The binder, a nanobody, covers a surface of strands and loops on a PilZ domain-containing protein from Nitrospirota. Hydrophobic side chains, charged groups and exposed backbone lie close together on this patch.

Target sequence: MKNQRKHERVHVQFRSHFSMKGKMLAGDGDLTDLSPGGCRILSPVQVLVGAEVELCIFPGDSANPILIDGATVRWCRPNEFGLSFTKIRVPVQRQLTDVWRKLAKPA

Starting nanobody: QLQLVESGGGLVQAGGSMRLSCAASRNIRRYIMGWHRQAPGKQRELVAKIIGEFGFYADSVKGRFTISRDNTKNTVYLQMNSLKVEDTAVYYCAAFLIQGEEVYWGQGTQVTVSS

Folding the sequences together gives this model.
Amino acid sequence: MKNQRKHERVHVQFRSHFSMKGKMLAGDGDLTDLSPGGCRILSPVQVLVGAEVELCIFPGDSANPILIDGATVRWCRPNEFGLSFTKIRVPVQRQLTDVWRKLAKPA
Amino acid sequence: QLQLVESGGGLVQAGGSMRLSCAASRNIRRYIMGWHRQAPGKQRELVAKIIGEFGFYADSVKGRFTISRDNTKNTVYLQMNSLKVEDTAVYYCAAFLIQGEEVYWGQGTQVTVSS
């Protein structure tokens, strides 16, 4: 096995915006623990497990934002929740995977 | 308090276009802005919302409607193309500030699409 780190969560600290699908309720949070299929959001906004969100990730000042069309809340705690990405356009999935691979590899 | 005033509504023939504007009483940079509509006898429904520079749309209007914002003018726009009779409704501008979780509503502007 050439790479033992598939599905590994990389510790990051990106700004993010999320909104509840079909509603005007939204929030900002620090996105951490990134993988190609999910992440953790640090935010005081209360969410429910199973809720669907739209997520915009800002990986840095010069990097293009990453727009996730759909993500599902997998767990929640005070001031944090976990997301599983459920609707991603193919170019965005490549963008997300490229960002994750760059951060997962030693310099 | 944030105040929202819609304009640009009126009568248009099916297949036509119309642009709605929503003027806000203060800076809207940190708000999520949206457009909702309510047809007679129906519940108010989300049409489009804009988060930063990214638009999100109801399935019924995708490809026909475009939401945009000009933060220097505190104004949000809804460009409506290829209008259909079923788009007839009162259109409301809405704003959401995440800290308060409050939704601010305009008074609405009537859009009537005739066949």
């Amino acid at each position: 096995m050439k790479n033992q780190r598939k599905h590994e969560r990389v510790h990051v600290q990106f700004r993010s915006h999320f909104s509840m699908k079909g509603k005007m309720l939204a929030g900002d949070g620090d996105l951490t623990d990134l993988s190609p299929g999910g992440c953790r959001i640090l935010s005081p906004v209360q969410v429910l497990v199973g809720a669907e969100v739209e997520l915009c990730i800002f990986p840095g000042d010069s990097a293009n934002p990453i727009l996730i069309d759909g993500a599902t809340v997998r767990w929640c705690r005070p001031n944090e929740f976990g997301l599983s990405f459920t609707k991603i356009r193919v170019p965005v999935q490549r963008q997300l995977t490229d960002v994750w691979r760059k951060l997962a590899k030693p310099a | 308090q944030l105040q929202l005033v819609e304009s640009g509504g009126g009568l248009v023939q099916a297949g036509g276009s119309m642009r709605l504007s929503c003027a806000a009483s203060r800076n809207i940079r940190r708000y999520i802005m949206g457009w909702h509509r309510q047809a007679p006898g129906k519940q108010r429904e989300l049409v489009a919302k804009i988060i930063g520079e990214f638009g999100f749309y109801a399935d019924s209007v995708k490809g026909r409607f475009t939401i945009s914002r000009d933060n220097t003018k505190n104004t949000v726009y809804l460009q409506m193309n290829s209008l259909k009779v079923e788009d007839t409704a009162v259109y409301y501008c809405a704003a959401f500030l995440i800290q308060g979780e409050e939704v601010y509503w305009g008074q609405g502007t009537q859009v009537t699409v005739s066949s």

All structures and effects here are computed: a model's rating of the interface decides each outcome, and nothing is assayed. Each trial makes one or more swaps in the parent, the best design so far, and is ranked against it. Residues are numbered sequentially along each chain, not by an antibody scheme.

## Trial 1: position 52

The first swap is p.Gly52Tyr in CDR2. The starting nanobody cannot be placed reliably on the target, so the glycine has no contacts to report. The variant is predicted to bind better and becomes the parent. Tyr52 rests against target His17 and hydrogen-bonds to it, probably supplying an anchor that glycine, with no side chain, cannot.

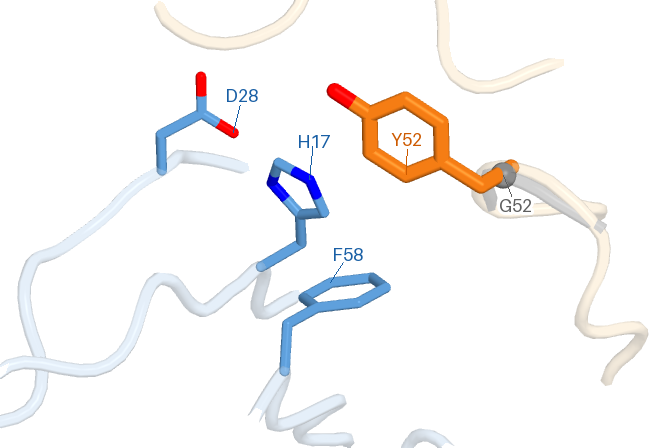
The p.Gly52Tyr swap, with the old residue in gray, the new side chain in orange and target His17, Asp28 and Phe58 in blue. These views use one predicted model apiece and draw its polar contacts as dashes; the text goes by what most predictions agree on, which may be fewer bonds.

## Trial 2: positions 51 and 96

Here p.Ile51Val in CDR2 accompanies p.Phe96Ala in CDR3. Ile51 grazes target His17 and Ser19, while Phe96 lies against target Met24, Leu25 and Ala26. Predicted affinity increases greatly, and both swaps are kept. Val51 brushes target Ser19 and Ala26, and Ala96 retains only Met24. The phenyl ring may have crowded this stretch, though neither swap is tested alone.

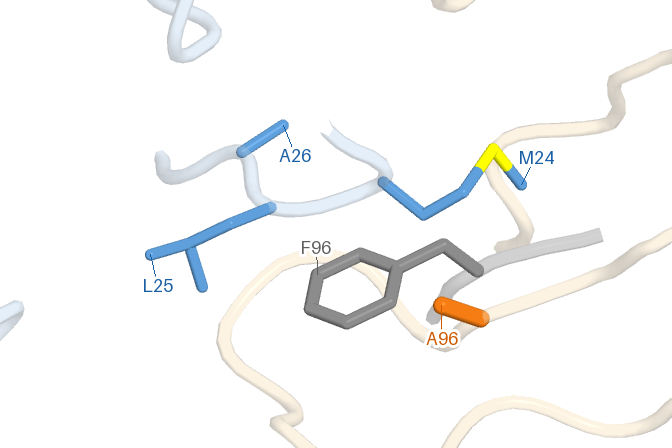
The p.Phe96Ala swap beside target Met24, Leu25 and Ala26.

## Trial 3: position 99

The swap p.Gln99Lys replaces a CDR3 glutamine that pairs backbone to backbone with target Ala26, rests on Gly27 and hydrogen-bonds to the backbone of Asp28. The variant comes out behind in the prediction. Lys99 lies against target Asp28 but makes neither hydrogen bond, and a nearby opposite charge apparently does not compensate.

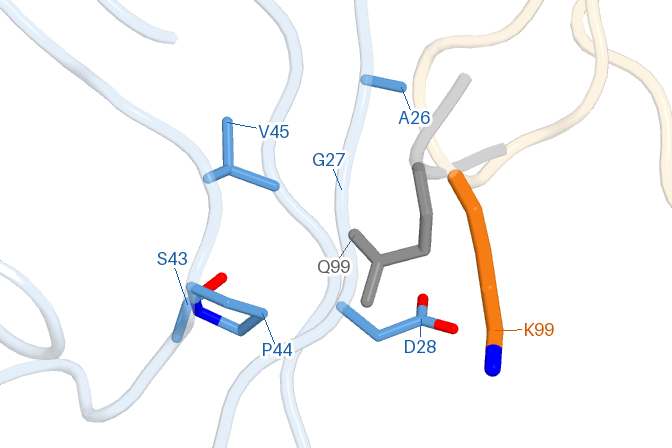
The p.Gln99Lys swap with target Ala26 to Asp28 and Ser43 to Val45.

## Trial 4: position 56

In CDR2, p.Phe56Leu removes a ring that contacts target Glu54 and Leu67. Predicted affinity is about the same, and the parent stays. Leu56 keeps only the contact with target Glu54, while binder Val51 gains one with target His17. A smaller hydrophobic side chain seems adequate here.

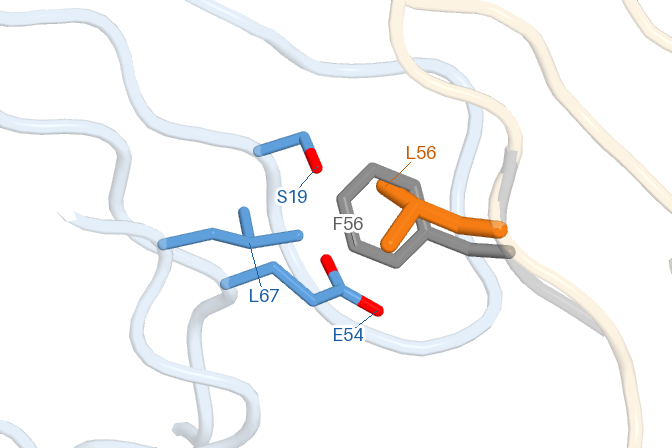
The p.Phe56Leu swap near target Ser19, Glu54 and Leu67.

## Trial 5: position 52

The tyrosine replaced by p.Tyr52Asn rests on target His17 and, in this parent, hydrogen-bonds to target Asp28. The variant is predicted to bind worse. Asn52 only skims target His17 and Phe58. Although polar, it is probably too short to cover the histidine and reach the aspartate.

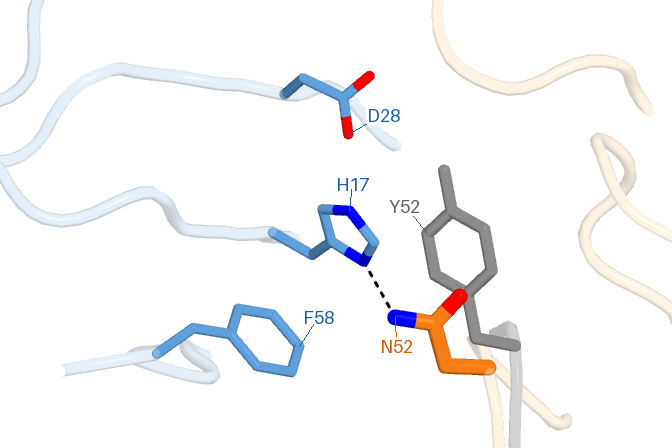
The p.Tyr52Asn swap among target His17, Asp28 and Phe58.

## Trial 6: positions 98 and 103

Two CDR3 swaps come together, p.Ile98Leu and p.Val103Tyr. Ile98 sits on target Gly27, and Val103 on target Met24. Predicted affinity decreases. Leu98 shifts to target Ala26. Tyr103 still meets Met24, which gains a contact with binder Leu46 and loses one with binder Ala94. Either the altered branching or the larger ring could be displacing CDR3.

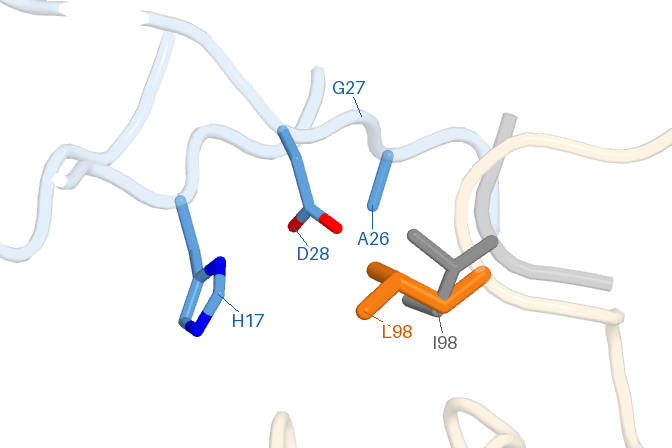
The p.Ile98Leu swap with target His17, Ala26, Gly27 and Asp28.

## Trial 7: position 99

With p.Gln99Trp, a large aromatic replaces the glutamine that runs along target Ala26, Gly27 and Asp28. The prediction puts this variant behind the parent. Trp99 keeps the backbone pairing with Ala26 and touches target Asp28, Pro44 and Val45, while binder Phe54 gains target Phe58. These additions seem not to repay the lost hydrogen bond to the Asp28 backbone and the loss of binder Ile98's contact with Gly27.

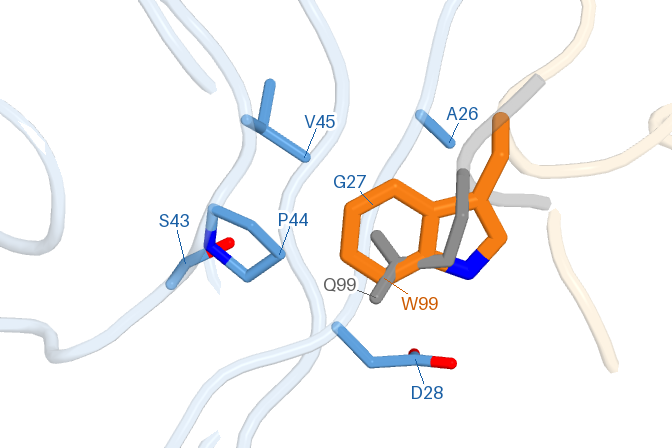
The p.Gln99Trp swap alongside target Ala26, Asp28, Pro44 and Val45.

## Trial 8: positions 96 and 98

This trial combines p.Ala96Val, at a contact with target Met24, and p.Ile98Leu, at a contact with target Gly27. The result is predicted to bind far worse. Val96 still touches Met24, but binder Ala94 no longer does, and Leu98 only grazes target Ala26. The drop exceeds that of trial 6, which also has Leu98, hinting that bulk at 96 is costly without isolating it.

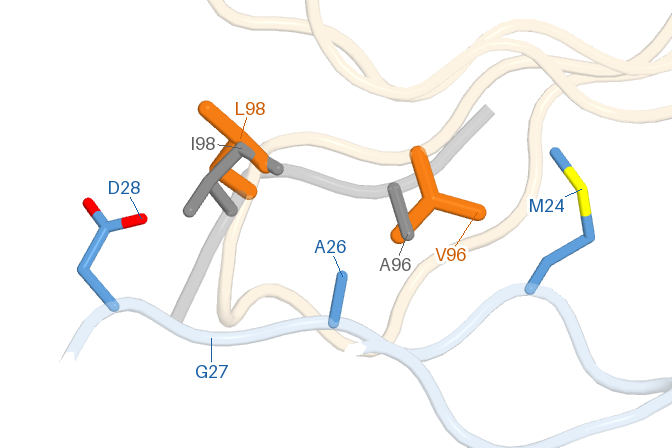
The p.Ile98Leu and p.Ala96Val swaps with target Met24 and Ala26 to Asp28.

## Trial 9: positions 30, 54 and 98

Each CDR takes one swap: p.Arg30Met, p.Phe54Ile and p.Ile98Asn. Arg30 has no consistent partner in this parent, Phe54 covers target Cys56 and Leu67, and Ile98 meets target Gly27. Predicted affinity decreases sharply. Met30 finds no partner either, Ile54 keeps only Leu67, and Asn98 brushes target Ala26 and Asp28. Binder Ala94 and Gln99 also lose their packing against target Met24 and Gly27, respectively. Thinner hydrophobic contact is a plausible cause, but the swaps cannot be separated.

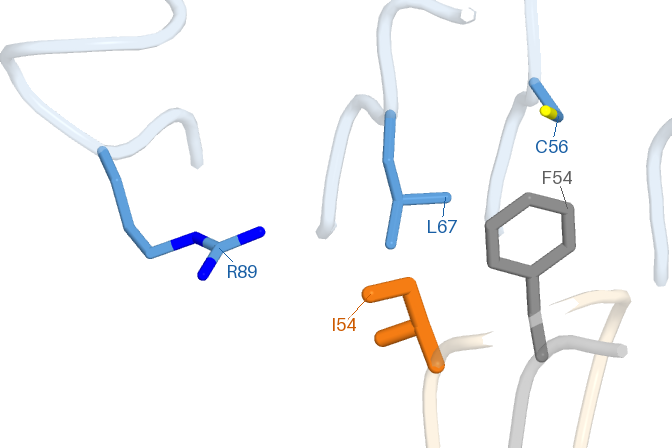
The p.Phe54Ile swap near target Cys56, Leu67 and Arg89.

## Trial 10: positions 49, 52 and 98

The swaps are p.Lys49Glu, p.Tyr52Met and p.Ile98Val. Lys49 in CDR2 forms a salt bridge with target Glu54 and hydrogen-bonds to target Ser19 and the backbones of Met20 and Lys23. Tyr52 engages target His17 and Asp28, and Ile98 target Gly27. The variant comes out far behind in the prediction, with no reliable placement from which to read contacts. Repulsion between Glu49 and target Glu54 may contribute, as may the missing tyrosine.

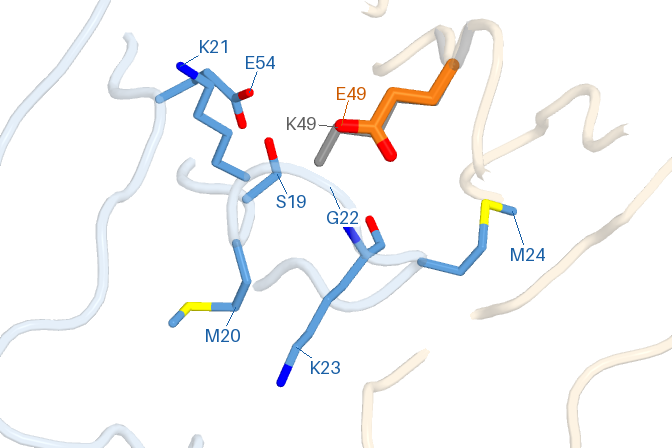
The p.Lys49Glu swap, laid onto the parent's pose, with target Ser19 to Met24 and Glu54.

## Trial 11: positions 32, 98 and 100

In this trial p.Ile32Val in CDR1 joins p.Ile98Val and p.Gly100Ile in CDR3. Ile32 contacts target Met24 and Ala26, Ile98 rests on target Gly27, and Gly100 skims target Leu25. The variant comes out ahead in the prediction, so all three swaps carry forward. Val32 keeps Met24, Val98 keeps Gly27, and Ile100 only brushes Leu25 and Ala26. These contacts do not explain the gain.

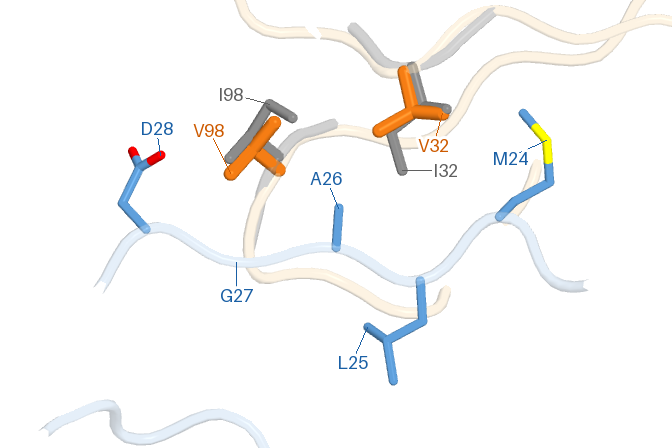
The p.Ile32Val and p.Ile98Val swaps along target Met24 to Asp28.

## Trial 12: positions 32 and 96

The pair p.Val32Ile and p.Ala96Ile enlarges two side chains that touch target Met24. A large decrease in predicted affinity follows. Ile32 moves to target Ala26, and Ile96 stays on Met24. Binder Ala94 loses Met24, Gln99 loses its backbone pairing, Tyr52 moves its hydrogen bond from target Asp28 to His17, and Ile100 settles on target Leu25. Since earlier parents accommodate Ile32, crowding at 96 is the likelier cause.

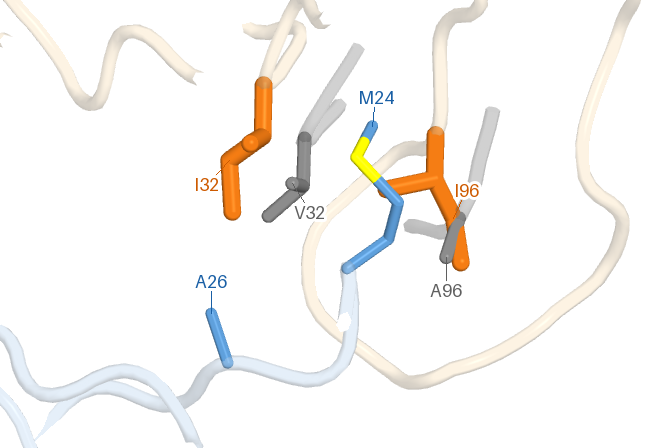
The p.Val32Ile and p.Ala96Ile swaps beside target Met24 and Ala26.

## Trial 13: positions 34, 51 and 95

Three lightly engaged residues change through p.Gly34Val, p.Val51Gly and p.Ala95Gly. Gly34 in CDR1 and Ala95 in CDR3 graze target Met24, and Val51 grazes target His17, Ser19 and Ala26. The variant is predicted to bind much worse and has no dependable position on the target. These residues may help shape the nanobody's binding face, which adding or removing glycines could disturb.

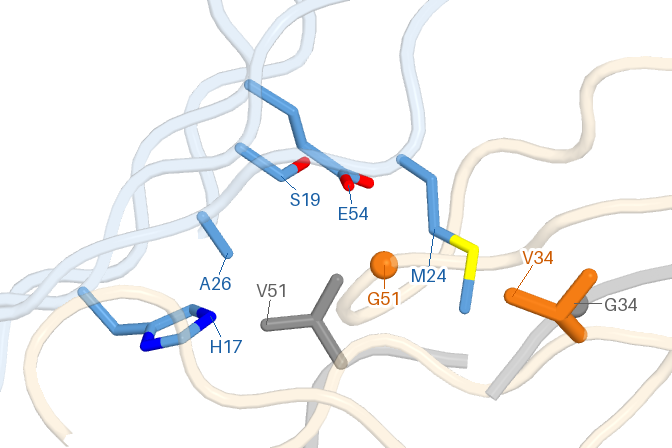
The p.Val51Gly and p.Gly34Val swaps with target His17, Ser19, Met24 and Ala26.

## Trial 14: position 49

On its own, p.Lys49Asn replaces the lysine that links target Ser19, Met20, Lys23 and Glu54. Predicted affinity decreases steeply. Asn49 still hydrogen-bonds to Ser19 and the Lys23 backbone, but the Met20 bond and the salt bridge are gone. Binder Phe56 and Val98 lose target Leu67 and Gly27, respectively, while Val51 gains Ala26 and Gly27. Lysine's reach and charge probably hold the surrounding interface in register.

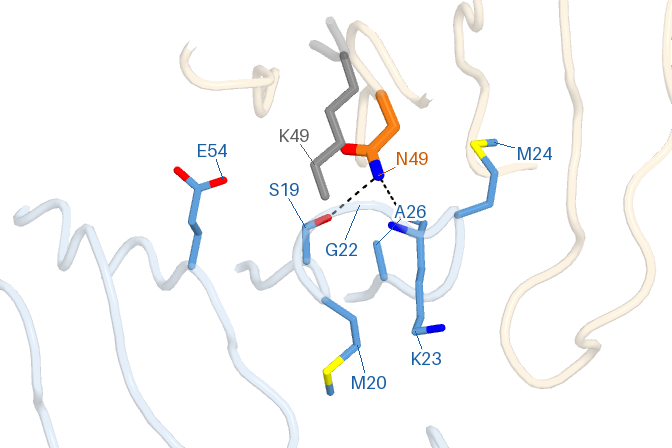
The p.Lys49Asn swap among target Ser19, Met20, Lys23 and Glu54.

## Trial 15: position 99

The swap p.Gln99Leu puts a hydrophobic side chain of similar size in place of the glutamine on target Ala26, Gly27 and Asp28. This variant is predicted to bind worse. Leu99 preserves the Ala26 pairing and the Gly27 contact, losing only the hydrogen bond to the Asp28 backbone. That suggests the amide matters.

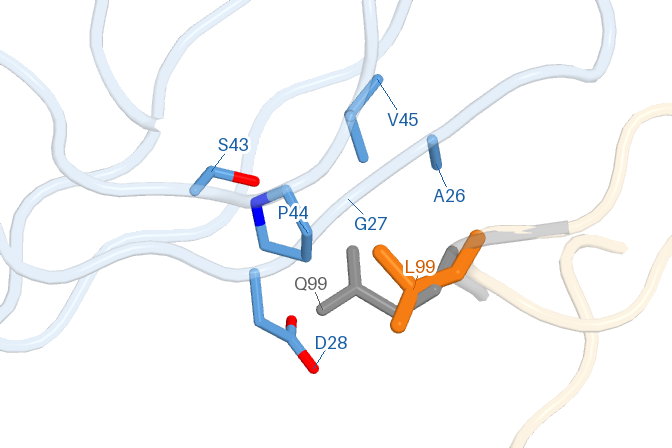
The p.Gln99Leu swap next to target Ala26, Gly27 and Asp28.

## Trial 16: position 99

With p.Gln99Asn, the side chain along target Ala26 to Asp28 becomes one carbon shorter. The variant comes out about level in the prediction and is not carried forward. Asn99 keeps both hydrogen bonds and touches target Val45 instead of Gly27. Either amide appears able to reach the target backbone.

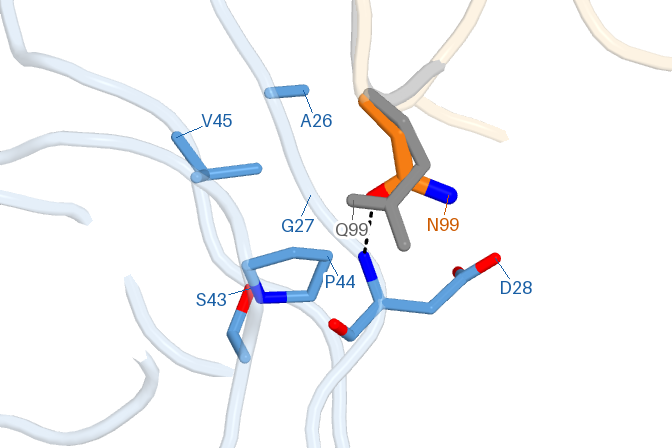
The p.Gln99Asn swap with target Ala26 to Asp28 and Val45.

## Trial 17: positions 99 and 100

Now p.Gln99Asn is paired with p.Ile100Gly. Gln99 bonds to target Ala26 and Asp28, while Ile100 skims target Leu25 and Ala26. Predicted affinity is essentially unchanged, and the parent stays. Asn99 keeps both bonds, adds another to Asp28 and touches target Gly27 and Val45. Gly100 remains marginal, binder Val51 gains target His17, and Ala96 loses target Met24. Set beside trial 16, this suggests the side chain at 100 adds little, at least next to Asn99.

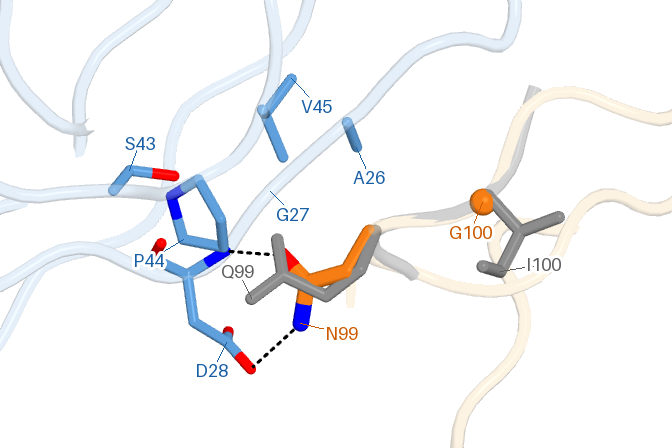
The p.Gln99Asn and p.Ile100Gly swaps near target Ala26 to Asp28 and Val45.

## Trial 18: positions 51, 95 and 99

Three side chains grow with p.Val51Leu, p.Ala95Tyr and p.Gln99Arg. Val51 brushes target His17, Ser19 and Ala26, Ala95 grazes target Met24, and Gln99 follows target Ala26 to Asp28. The prediction leaves this variant far behind. Leu51 meets target His17 and Phe18, and Tyr95 still hardly reaches Met24. Arg99 keeps the Ala26 pairing, touches target Pro44 and Val45, and trades the bond to the Asp28 backbone for a salt bridge. Binder Tyr52 loses its Asp28 bond and Ala94 loses Met24, so the combined bulk may be unseating established contacts.

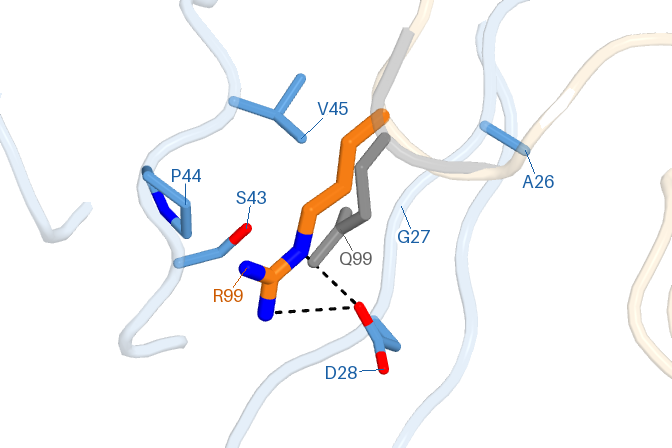
The p.Gln99Arg swap with target Ala26, Asp28, Pro44 and Val45.

## The resulting design

The best design overall is that of trial 11, which is predicted to bind far better than the start and has a confidently modelled interface. It carries p.Ile32Val, p.Ile51Val, p.Gly52Tyr, p.Phe96Ala, p.Ile98Val and p.Gly100Ile.

Final nanobody: QLQLVESGGGLVQAGGSMRLSCAASRNIRRYVMGWHRQAPGKQRELVAKIVYEFGFYADSVKGRFTISRDNTKNTVYLQMNSLKVEDTAVYYCAAALVQIEEVYWGQGTQVTVSS

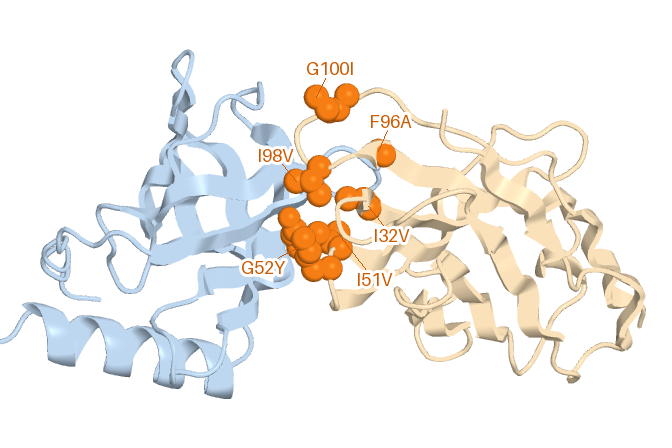
The whole final complex, with the target pale blue, the binder pale orange and side chains that differ from the start as orange spheres.

## What this target wants

In the binder's CDR2, the predictions favor lysine at 49, reaching target Glu54 and the backbone of Met20 and Lys23, and tyrosine at 52, spanning target His17 and Asp28. Hydrophobic residues at binder positions 54 and 56 cover the area around target Leu67, with leucine tolerated at 56.

Target Met24 is enclosed by binder Val32, His36, Ala94, Ala96 and Val103. Alanine is favored at 96 and valine or isoleucine at 98, over target Gly27, although both preferences rest on combined swaps. Position 99 does best with glutamine or asparagine, which bond to the backbone of target Ala26 and Asp28.

The predictions argue against bulk at 96, shorter side chains at 49 or 52, and hydrophobic or positively charged replacements for the amide at 99, even where these add new contacts.